Editing an antibody Fv against a bacterial PC4 domain protein

This site mixes exposed hydrophobic side chains with many arginines, lysines and acids, spread over strands, loops and helices. A binder has to cover the greasy patches without stripping water from charges that it cannot pair. The target is a transcriptional coactivator p15 (PC4) C-terminal domain-containing protein from Lacipirellulaceae. All structures and binding outcomes here are computed, not measured.

Target sequence: MSTETTKNRPAAEIRGMNGLKATIWSDSTDTGGVRYSVQIARTYRKDDQFHDTNYFGPSELLQAAHLASRAYDKIVELRAEQRQRDQDFG

Starting Fv: VH: QVQLQQPGAELVMPGASVKLSCKASGYTSTYYSMHWVKQRPGEGLEWIGEIDPRIGVTNDNQKFKGKATLTVDKSSSTAYMQLSSLTSEDSAVYYCARGADTLTNDIPMAYWGQGTSVTVSS VL: DIQMTQSPSSLSASLGGKVTITCKASQDIRNELAWYQHKPGKGPRLLIHYASRLQPGIPSRFSGSGSGRDYSFSISNLEPVDIATYYCLQDLMQATFGAGTKLELK

Predicted starting complex, target first:
């Protein structure tokens, strides 16, 4: 019995300054592996509600680049953790 | 071990400026923002702002605009906060703090300095 | 700007008892809420992040819950070492502390 709760929960979230974030998603592949993808967004507030945008002003661009680098490093960690668990359980 | 070292006390004159330091050790300093927090005697904690030590970009509490200026010296792993035009309202303990992360998410202000007590003499 | 209303401002409770502290945000903060313990002469100590996630090394008698705008923090089986001031913190975009709750033992 498969539950799909992981599709509705990211594998990791990395927060930057002032509402910037990177969200790492994972999906199973047909071969039993894991595929990662990353969404980089900026959260802002309007009328007591949160909204996300994929647009960044110049002052945010270096932070977005930093988030991309951190997300890559996190994916390396996530893959290493998965390989270690696979080796430990055979 | 993550350590944030702050001087214990500063005695300063009204109208002057002071530059508080926070020396970081025991971690990769470029991944995490350094935060600054104020606490006046008998009062609660108040967030001043944060700085990205990699590039010097800040996220500042508007209340402290013109009062507090955050900087970093990467070569010495030291963050600084300059307080300008000091008044008795600036007499407080000032903490530096930084976050950490787990495998799956960030943790805000996980590590704290012991605080610097600033006294503005009259 | 997001404001945090923390209640009560002070508490008096007995050893072995239970206390609950609340924080209400002026807007939905999407569980980006932490709880800190602060004792005089020391830096604050992080207890809980993301509303309910206990930091490593923090006893399980500390707990947090809530969502949206409404958050709670509880200490059960109170010990003398729990005498402190407790603060909530939201950090969704900028950071805002609650006003604090001073805990005393009877």
């Amino acid at each position: 019995m498969s539950t799909e709760t992981t599709k509705n929960r990211p594998a990791a979230e990395i927060r930057g300054m002032n509402g910037l974030k990177a969200t790492i998603w994972s999906d199973s592949t047909d071969t039993g592996g894991v595929r990662y993808s990353v969404q980089i967004a900026r959260t802002y507030r309007k009328d007591d509600q949160f909204h996300d945008t994929n647009y960044f002003g110049p002052s945010e661009l270096l932070q977005a680049a930093h988030l991309a680098s951190r997300a890559y490093d996190k994916i390396v960690e996530l893959r290493a953790e998965q390989r270690q668990r696979d080796q430990d359980f055979g | 071990q993550v350590q944030l070292q702050q001087p214990g006390a500063e005695l300063v004159m009204p109208g002057a400026s002071v530059k508080l330091s926070c020396k970081a050790s025991g971690y990769t300093s470029t991944y995490y923002s350094m935060h600054w927090v104020k606490q006046r005697p008998g009062e609660g904690l108040e967030w001043i702002g944060e700085i990205d030590p990699r590039i010097g970009v800040t996220n500042d509490n508007q209340k402290f605009k013109g009062k507090a200026t955050l900087t970093v010296d990467k070569s010495s792993s030291t963050a600084y906060m300059q307080l300008s035009s000091l008044t008795s309202e600036d007499s407080a303990v000032y903490y530096c703090a930084r976050g950490a992360d787990t495998l799956t998410n960030d943790i805000p202000m996980a590590y704290w300095g012991q605080g610097t007590s600033v006294t503005v003499s009259s | 700007d997001i404001q945090m209303t923390q209640s009560p401002s002070s508490l008096s409770a007995s050893l072995g008892g239970k206390v609950t502290i609340t924080c209400k945000a002026s807007q939905d903060i999407r569980n980006e809420l932490a709880w800190y313990q602060h004792k005089p002469g020391k830096g604050p100590r992080l207890l809980i992040h993301y509303a309910s996630r206990l930091q490593p090394g923090i006893p399980s008698r500390f707990s947090g819950s809530g969502s949206g705008r409404d958050y709670s923090f509880s200490i059960s089986n109170l010990e003398p070492v729990d005498i402190a001031t407790y603060y909530c913190l939201q950090d969704l975009m900028q950071a805002t502390f609650g006003a604090g709750t001073k805990l005393e033992l009877k």

H: and L: mark the binder's heavy and light chains, and residues without a prefix belong to the target. Numbering is sequential along each chain rather than by an antibody scheme.

In the starting model, the light chain faces the strands around Arg15, Thr43 and Phe50. CDR-H2 covers Met17 and the helical residues Leu62 and His66, while CDR-H3 reaches from the Glu13 strand across to Arg70 and Lys74. Each mutant is built on the running best, which begins as this Fv.

1. After L:M93H, the binder shows a loss in predicted affinity relative to the running best. L:Met93, in CDR-L3, lies against Asn18, Thr43 and Tyr44. The mutant cannot be placed on the target with confidence, so its contacts are unknown. A rigid, polar imidazole probably fits this patch less well than a flexible, nonpolar side chain. The edit is dropped.

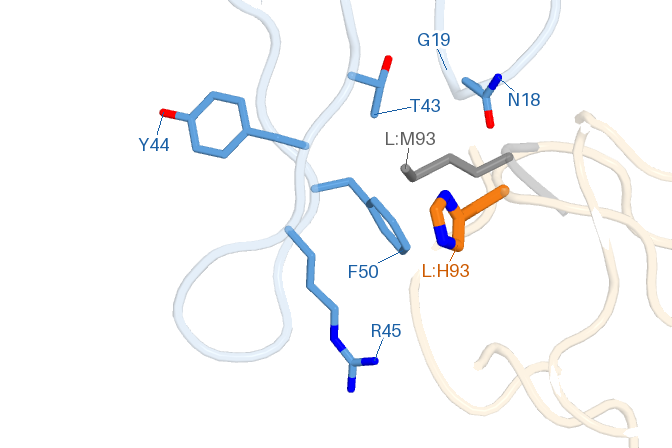
L:M93H near Asn18, Thr43 and Tyr44, with the old side chain in gray, the new one in orange and target residues in blue. The close-ups each come from a single predicted structure, whose polar contacts are dashed; a bond that most other predictions lack is treated as absent in the text.

2. Following H:R54Y + L:R53L, the binder is predicted to bind much less tightly. H:Arg54, in CDR-H2, rests on His66 and hydrogen bonds to it and to the Leu62 backbone. L:Arg53, in CDR-L2, sits near the like charge of Arg9. Removing that repulsion looks harmless, so I suspect the loss of the H:Arg54 hydrogen bonds. With paired edits and no reliable structure, that remains a guess, and neither edit is kept.

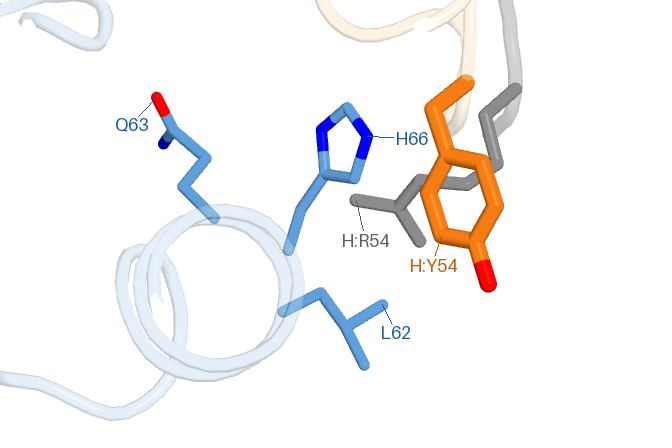
H:R54Y beside Leu62, Gln63 and His66.

3. In silico, the affinity of H:S33N + H:E50L falls far below that of the running best. Both positions face Met17: H:Ser33 in CDR-H1 only grazes it, while H:Glu50 in CDR-H2 leans on it. Leucine sounds like a natural partner for methionine, but its branching, or the extra bulk of asparagine, may crowd the spot. No trustworthy binding mode emerges to settle the matter, and both edits are discarded.

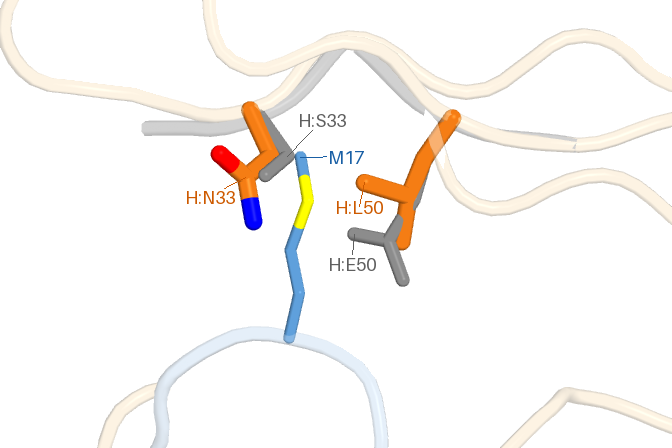
H:S33N + H:E50L around Met17, with the mutant overlaid on the earlier design's pose.

4. For L:R30K, the model predicts severely impaired binding. L:Arg30, in CDR-L1, lies on Phe50 and hydrogen bonds to Thr43, despite the nearby positive charge of Lys21. Lysine keeps the charge but lacks the flat guanidinium group, which can both stack on a ring and donate hydrogen bonds. The mutant's placement is uncertain, but the result suggests that charge alone is not enough. Arginine stays.

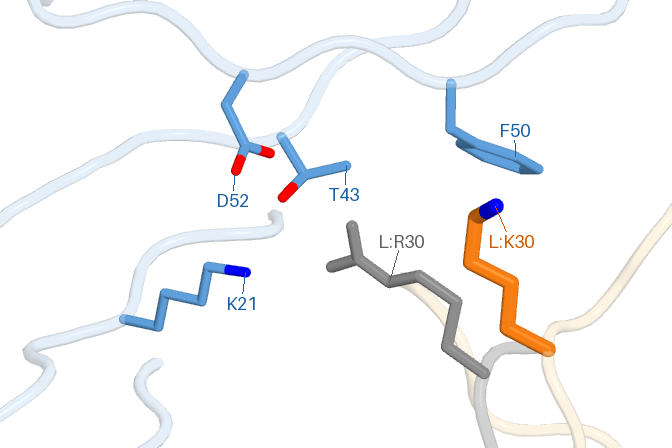
L:R30K among the target's Lys21, Thr43, Phe50 and Asp52.

5. Taken on its own, L:D28M appears to strongly disfavor binding in the prediction. L:Asp28, in CDR-L1, only brushes Phe50, and the model finds no convincing arrangement for the methionine mutant. So slight a contact does not explain so large a loss. The aspartate may help shape the loop, and it is retained.

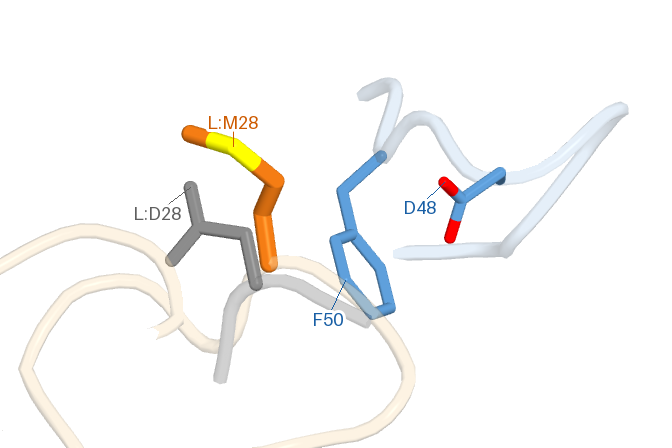
L:D28M near Asp48 and Phe50.

6. In terms of predicted binding, H:N105G + L:M93I is a big step backward from the running best. H:Asn105, in CDR-H3, makes only glancing contact with Glu13, while L:Met93 covers Asn18, Thr43 and Tyr44. Glycine could loosen the heavy-chain loop, and isoleucine trades methionine's reach for a branched shape. The complex is too uncertain to separate these effects, and the pair is set aside.

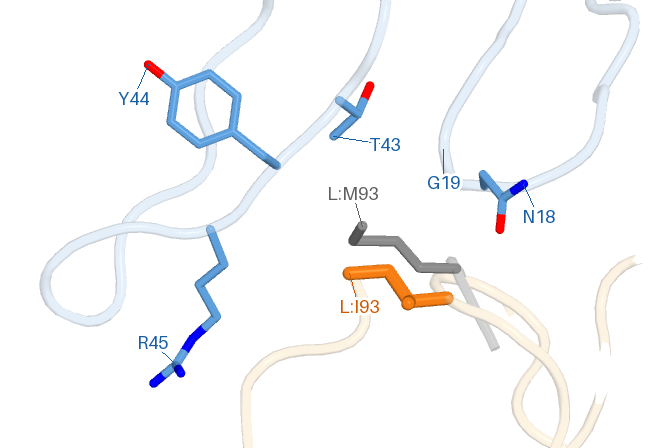
L:M93I beside Asn18, Thr43 and Tyr44.

7. After L:R30Y, the binder shows a large loss in predicted affinity. Tyrosine could in principle pack against Phe50, and it removes the repulsion with Lys21, yet no dependable complex results. Neither a plain positive charge nor an aromatic ring replaces L:Arg30. I infer that the site favors arginine's combination of reach, flatness and hydrogen bonding, and the running best is unchanged.

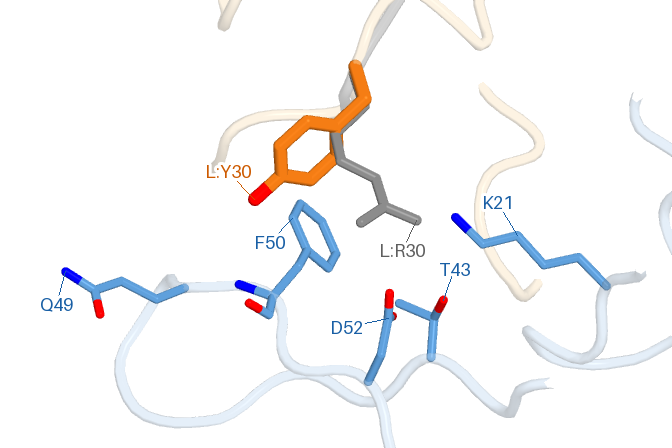
L:R30Y near Lys21, Thr43 and Phe50, with the mutant overlaid on the earlier design's pose.

8. Following H:I51L + L:L92N, the binder is expected to hold the target far less tightly. H:Ile51, in CDR-H2, hardly reaches Met17. L:Leu92, in CDR-L3, presses its side chain against Phe50 and hydrogen bonds to Arg15 through its backbone. Asparagine puts a polar amide where a hydrocarbon covered the ring, a plausible cause. However, the mutant has no well-defined binding mode and the heavy-chain edit may contribute. Both are dropped.

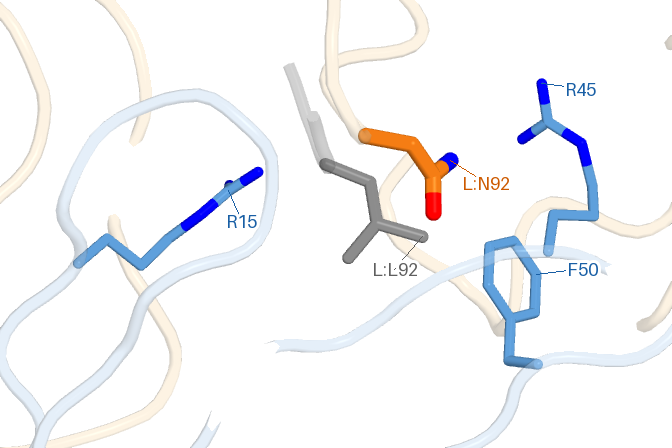
L:L92N near Arg15, Arg45 and Phe50.

9. In silico, the affinity of H:V57I + L:L92I improves over the running best. Position H:57, in CDR-H2, stays peripheral, skimming Met17 and Ser59 instead of Met17 and Gln63. L:Ile92 still packs against Phe50, although the backbone hydrogen bond to Arg15 is gone. These contacts do not explain the gain, and neither edit can take sole credit. The result is at least consistent with Phe50 preferring a nonpolar neighbor. Both edits carry forward.

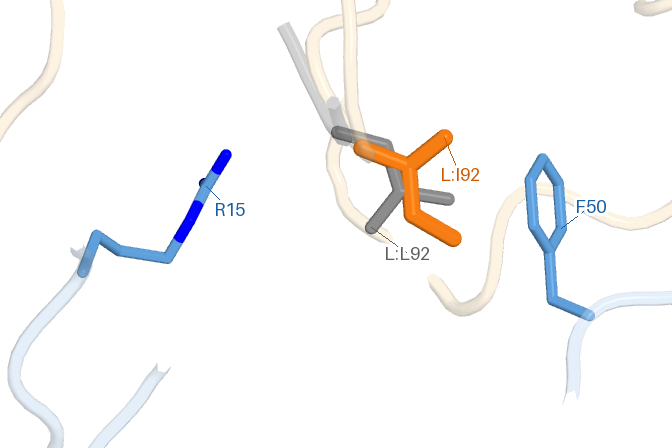
L:L92I beside Arg15 and Phe50.

10. For H:D101Y, the model predicts improved binding. H:Asp101, in CDR-H3, forms a salt bridge with Lys74. The tyrosine gives that up and settles between the strand and the helix, against Gly16, Met17, His66 and Leu67. Its backbone hydrogen bonds to the Arg15 backbone and to Arg70. Nearby, H:Ser33 and H:Asp52 now pack against Met17 and H:Ala100 against Gly16, while H:Tyr31 loses His66 and Asp73 and H:Asn59 loses Met17. Burying a ring in this fairly hydrophobic groove seems to be worth more than the salt bridge. This mutant becomes the running best.

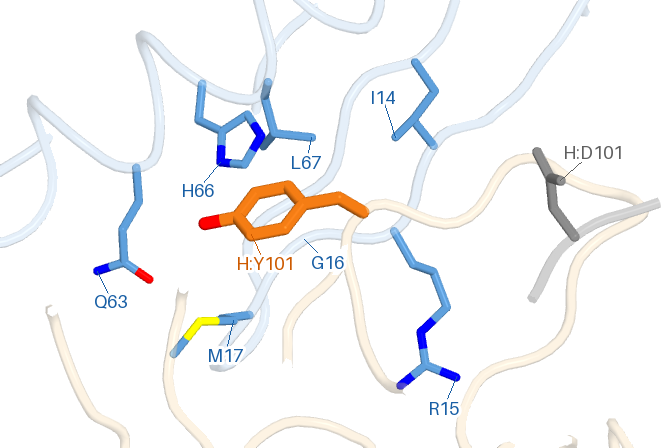
H:D101Y among Arg15, Gly16, Met17, His66 and Leu67, with the old binder overlaid on the new pose.

11. Taken together, H:T104D + L:M93I appears to favor binding in the prediction. H:Thr104, in CDR-H3, hydrogen bonds to the Glu13 backbone, whereas the aspartate makes no lasting contact. L:Ile93 keeps Asn18, Tyr44 and Phe50 but gives up Thr43. Elsewhere, H:Tyr31 gains a backbone hydrogen bond to His66, H:Asn59 hydrogen bonds to Asn18, and H:Tyr101 packs against Arg70. H:Thr102 lets go of Arg15, H:Leu103 of Ile14, and L:Gln27 loses its hydrogen bond to Asp48. The benefit may come from this resettling, but it cannot be assigned to either edit. L:M93I also appears in mutant 6, so its partner edit or the surrounding sequence evidently matters. Both edits are kept.

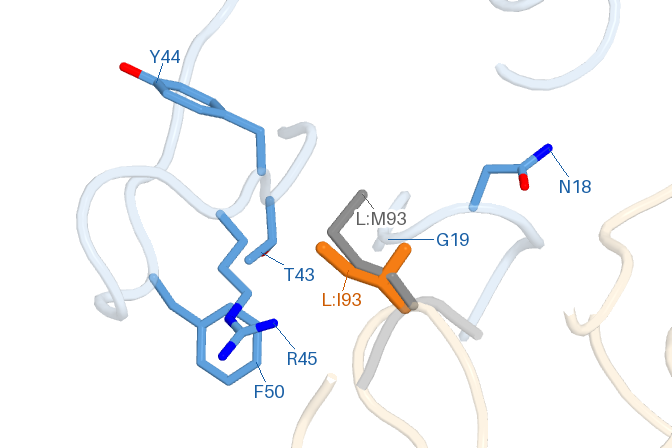
L:M93I next to Asn18, Tyr44 and Phe50.

12. In terms of predicted binding, H:S33G is a major setback from the running best. H:Ser33 now packs against Met17, and glycine has no side chain to do so. Hydrogen bonds from H:Tyr31 to His66, H:Tyr32 to Arg70 and H:Asn59 to Asn18 also disappear. A new salt bridge between H:Asp106 and Arg70, and packing of H:Tyr101 on Lys74, do not compensate. Serine probably both fills a small space and steadies CDR-H1, so it stays.

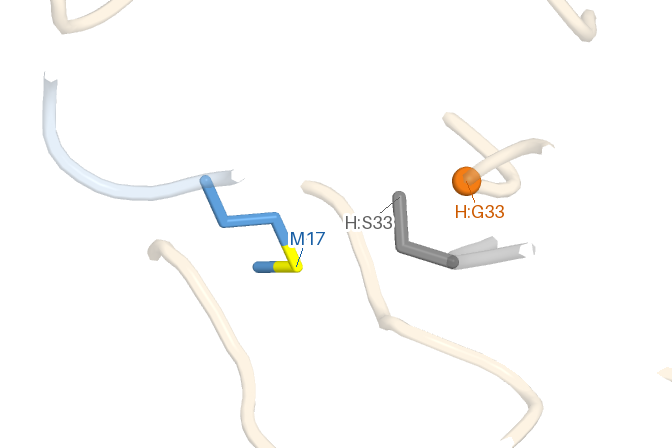
H:S33G beside Met17.

13. After H:Y101K, the binder shows a steep loss in predicted affinity. The tyrosine's packing in the groove and its backbone hydrogen bonds vanish, and lysine instead brings a positive charge close to Arg70. H:Tyr31, H:Tyr32 and H:Ser33 also lose contacts with His66, Arg70 and Met17, respectively. Tyrosine outperforms both an acid and a base here, which suggests that the groove favors a large, uncharged side chain. The edit is rejected.

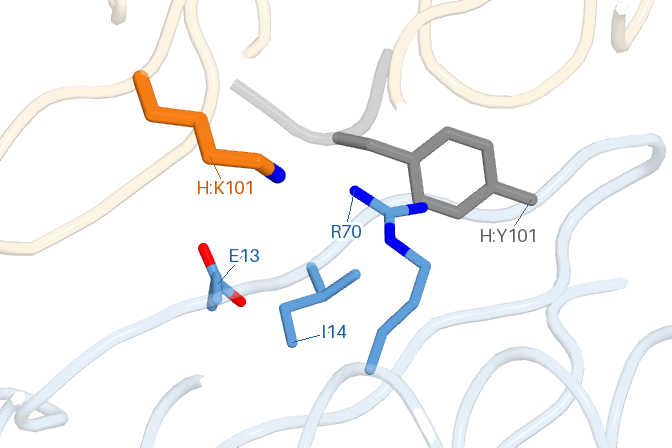
H:Y101K near Glu13, Ile14 and Arg70, with the old binder overlaid on the new pose.

14. Following H:D52T + H:L103V, the binder is predicted to bind far more weakly. In CDR-H2, H:Thr52 touches Met17 just as the aspartate does. The visible change is in CDR-H3, where H:Leu103 lies along Arg70, Asp73 and Lys74, with a backbone hydrogen bond to Lys74, while valine makes no stable contact. H:Tyr32 and H:Tyr101 also lose their hydrogen bonds to Arg70. Valine may be too short to reach the helix, though the pairing prevents firm blame. Neither edit is kept.

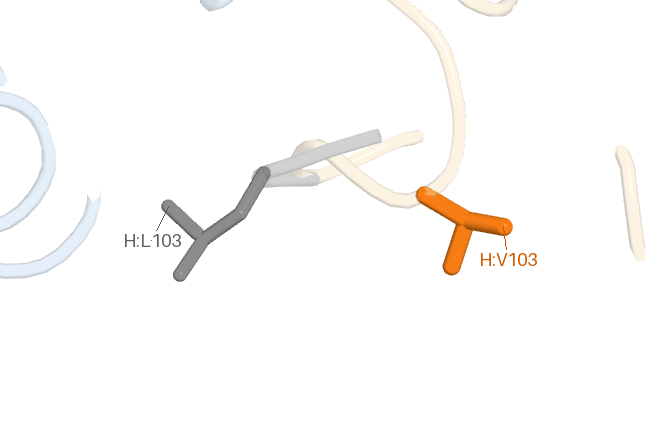
H:L103V, with the old binder overlaid on the new pose and no target residue close enough to draw.

15. In silico, the affinity of H:Y32S + H:A100L drops sharply relative to the running best. H:Tyr32, in CDR-H1, packs against Arg70 and hydrogen bonds to it, and H:Ala100, in CDR-H3, sits against Gly16 and Met17. Neither replacement keeps a consistent contact, and the Fv shifts on the target. H:Glu50 picks up a salt bridge with Arg15, but H:Ser33 leaves Met17 and H:Ile55 moves from Leu62 to His66. Serine may be too short, leucine too bulky, or both. The pair is discarded.

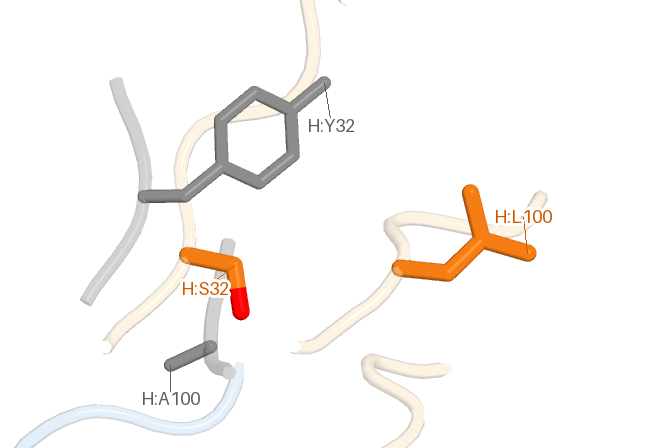
H:Y32S + H:A100L, with the old binder overlaid on the new pose and no target residue close enough to draw.

The best design overall is mutant 11, which carries H:V57I + H:D101Y + H:T104D + L:L92I + L:M93I. Its predicted binding is far better than that of the starting Fv, and its interface is modelled with confidence.

Final Fv: VH: QVQLQQPGAELVMPGASVKLSCKASGYTSTYYSMHWVKQRPGEGLEWIGEIDPRIGITNDNQKFKGKATLTVDKSSSTAYMQLSSLTSEDSAVYYCARGAYTLDNDIPMAYWGQGTSVTVSS VL: DIQMTQSPSSLSASLGGKVTITCKASQDIRNELAWYQHKPGKGPRLLIHYASRLQPGIPSRFSGSGSGRDYSFSISNLEPVDIATYYCLQDIIQATFGAGTKLELK

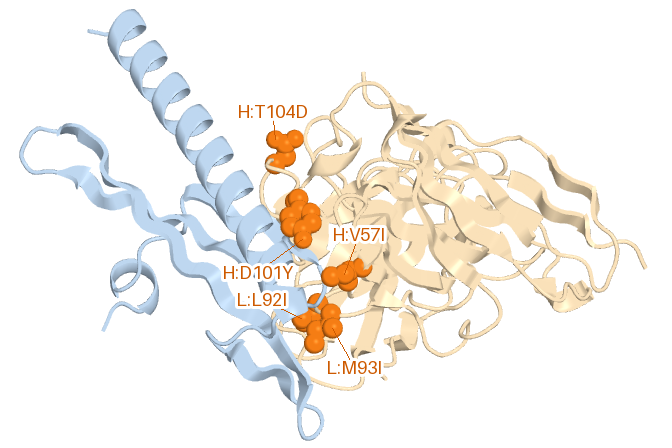
The whole final complex, with the target in pale blue, the binder in pale orange and side chains that differ from the start as orange spheres.

So what does this target want? The predictions favor an aromatic residue at H:101, filling the groove lined by Gly16, Met17, His66 and Leu67. Around it they favor small side chains against Met17, namely H:Ser33 and H:Ala100. On the helix, they favor H:Tyr32 against Arg70, H:Leu103 reaching toward Lys74, and H:Arg54 on His66. Apart from positions H:101 and H:33, those preferences rest on paired edits and are less certain.

On the light chain, the predictions favor nonpolar side chains at L:92 and L:93 over Phe50 and Tyr44. They also favor arginine at L:30, which in the final model lies on Phe50 and forms a salt bridge with the target's Asp52. The acids L:Glu32, L:Asp91 and H:Asp106 pair with Arg15, although none is tested by an edit.

The predictions argue against a charge at H:101, especially a positive one beside Arg70, and against polar replacements at L:92 and L:93. They also disfavor glycine at H:33, methionine at L:28, and treating lysine as a stand-in for L:Arg30.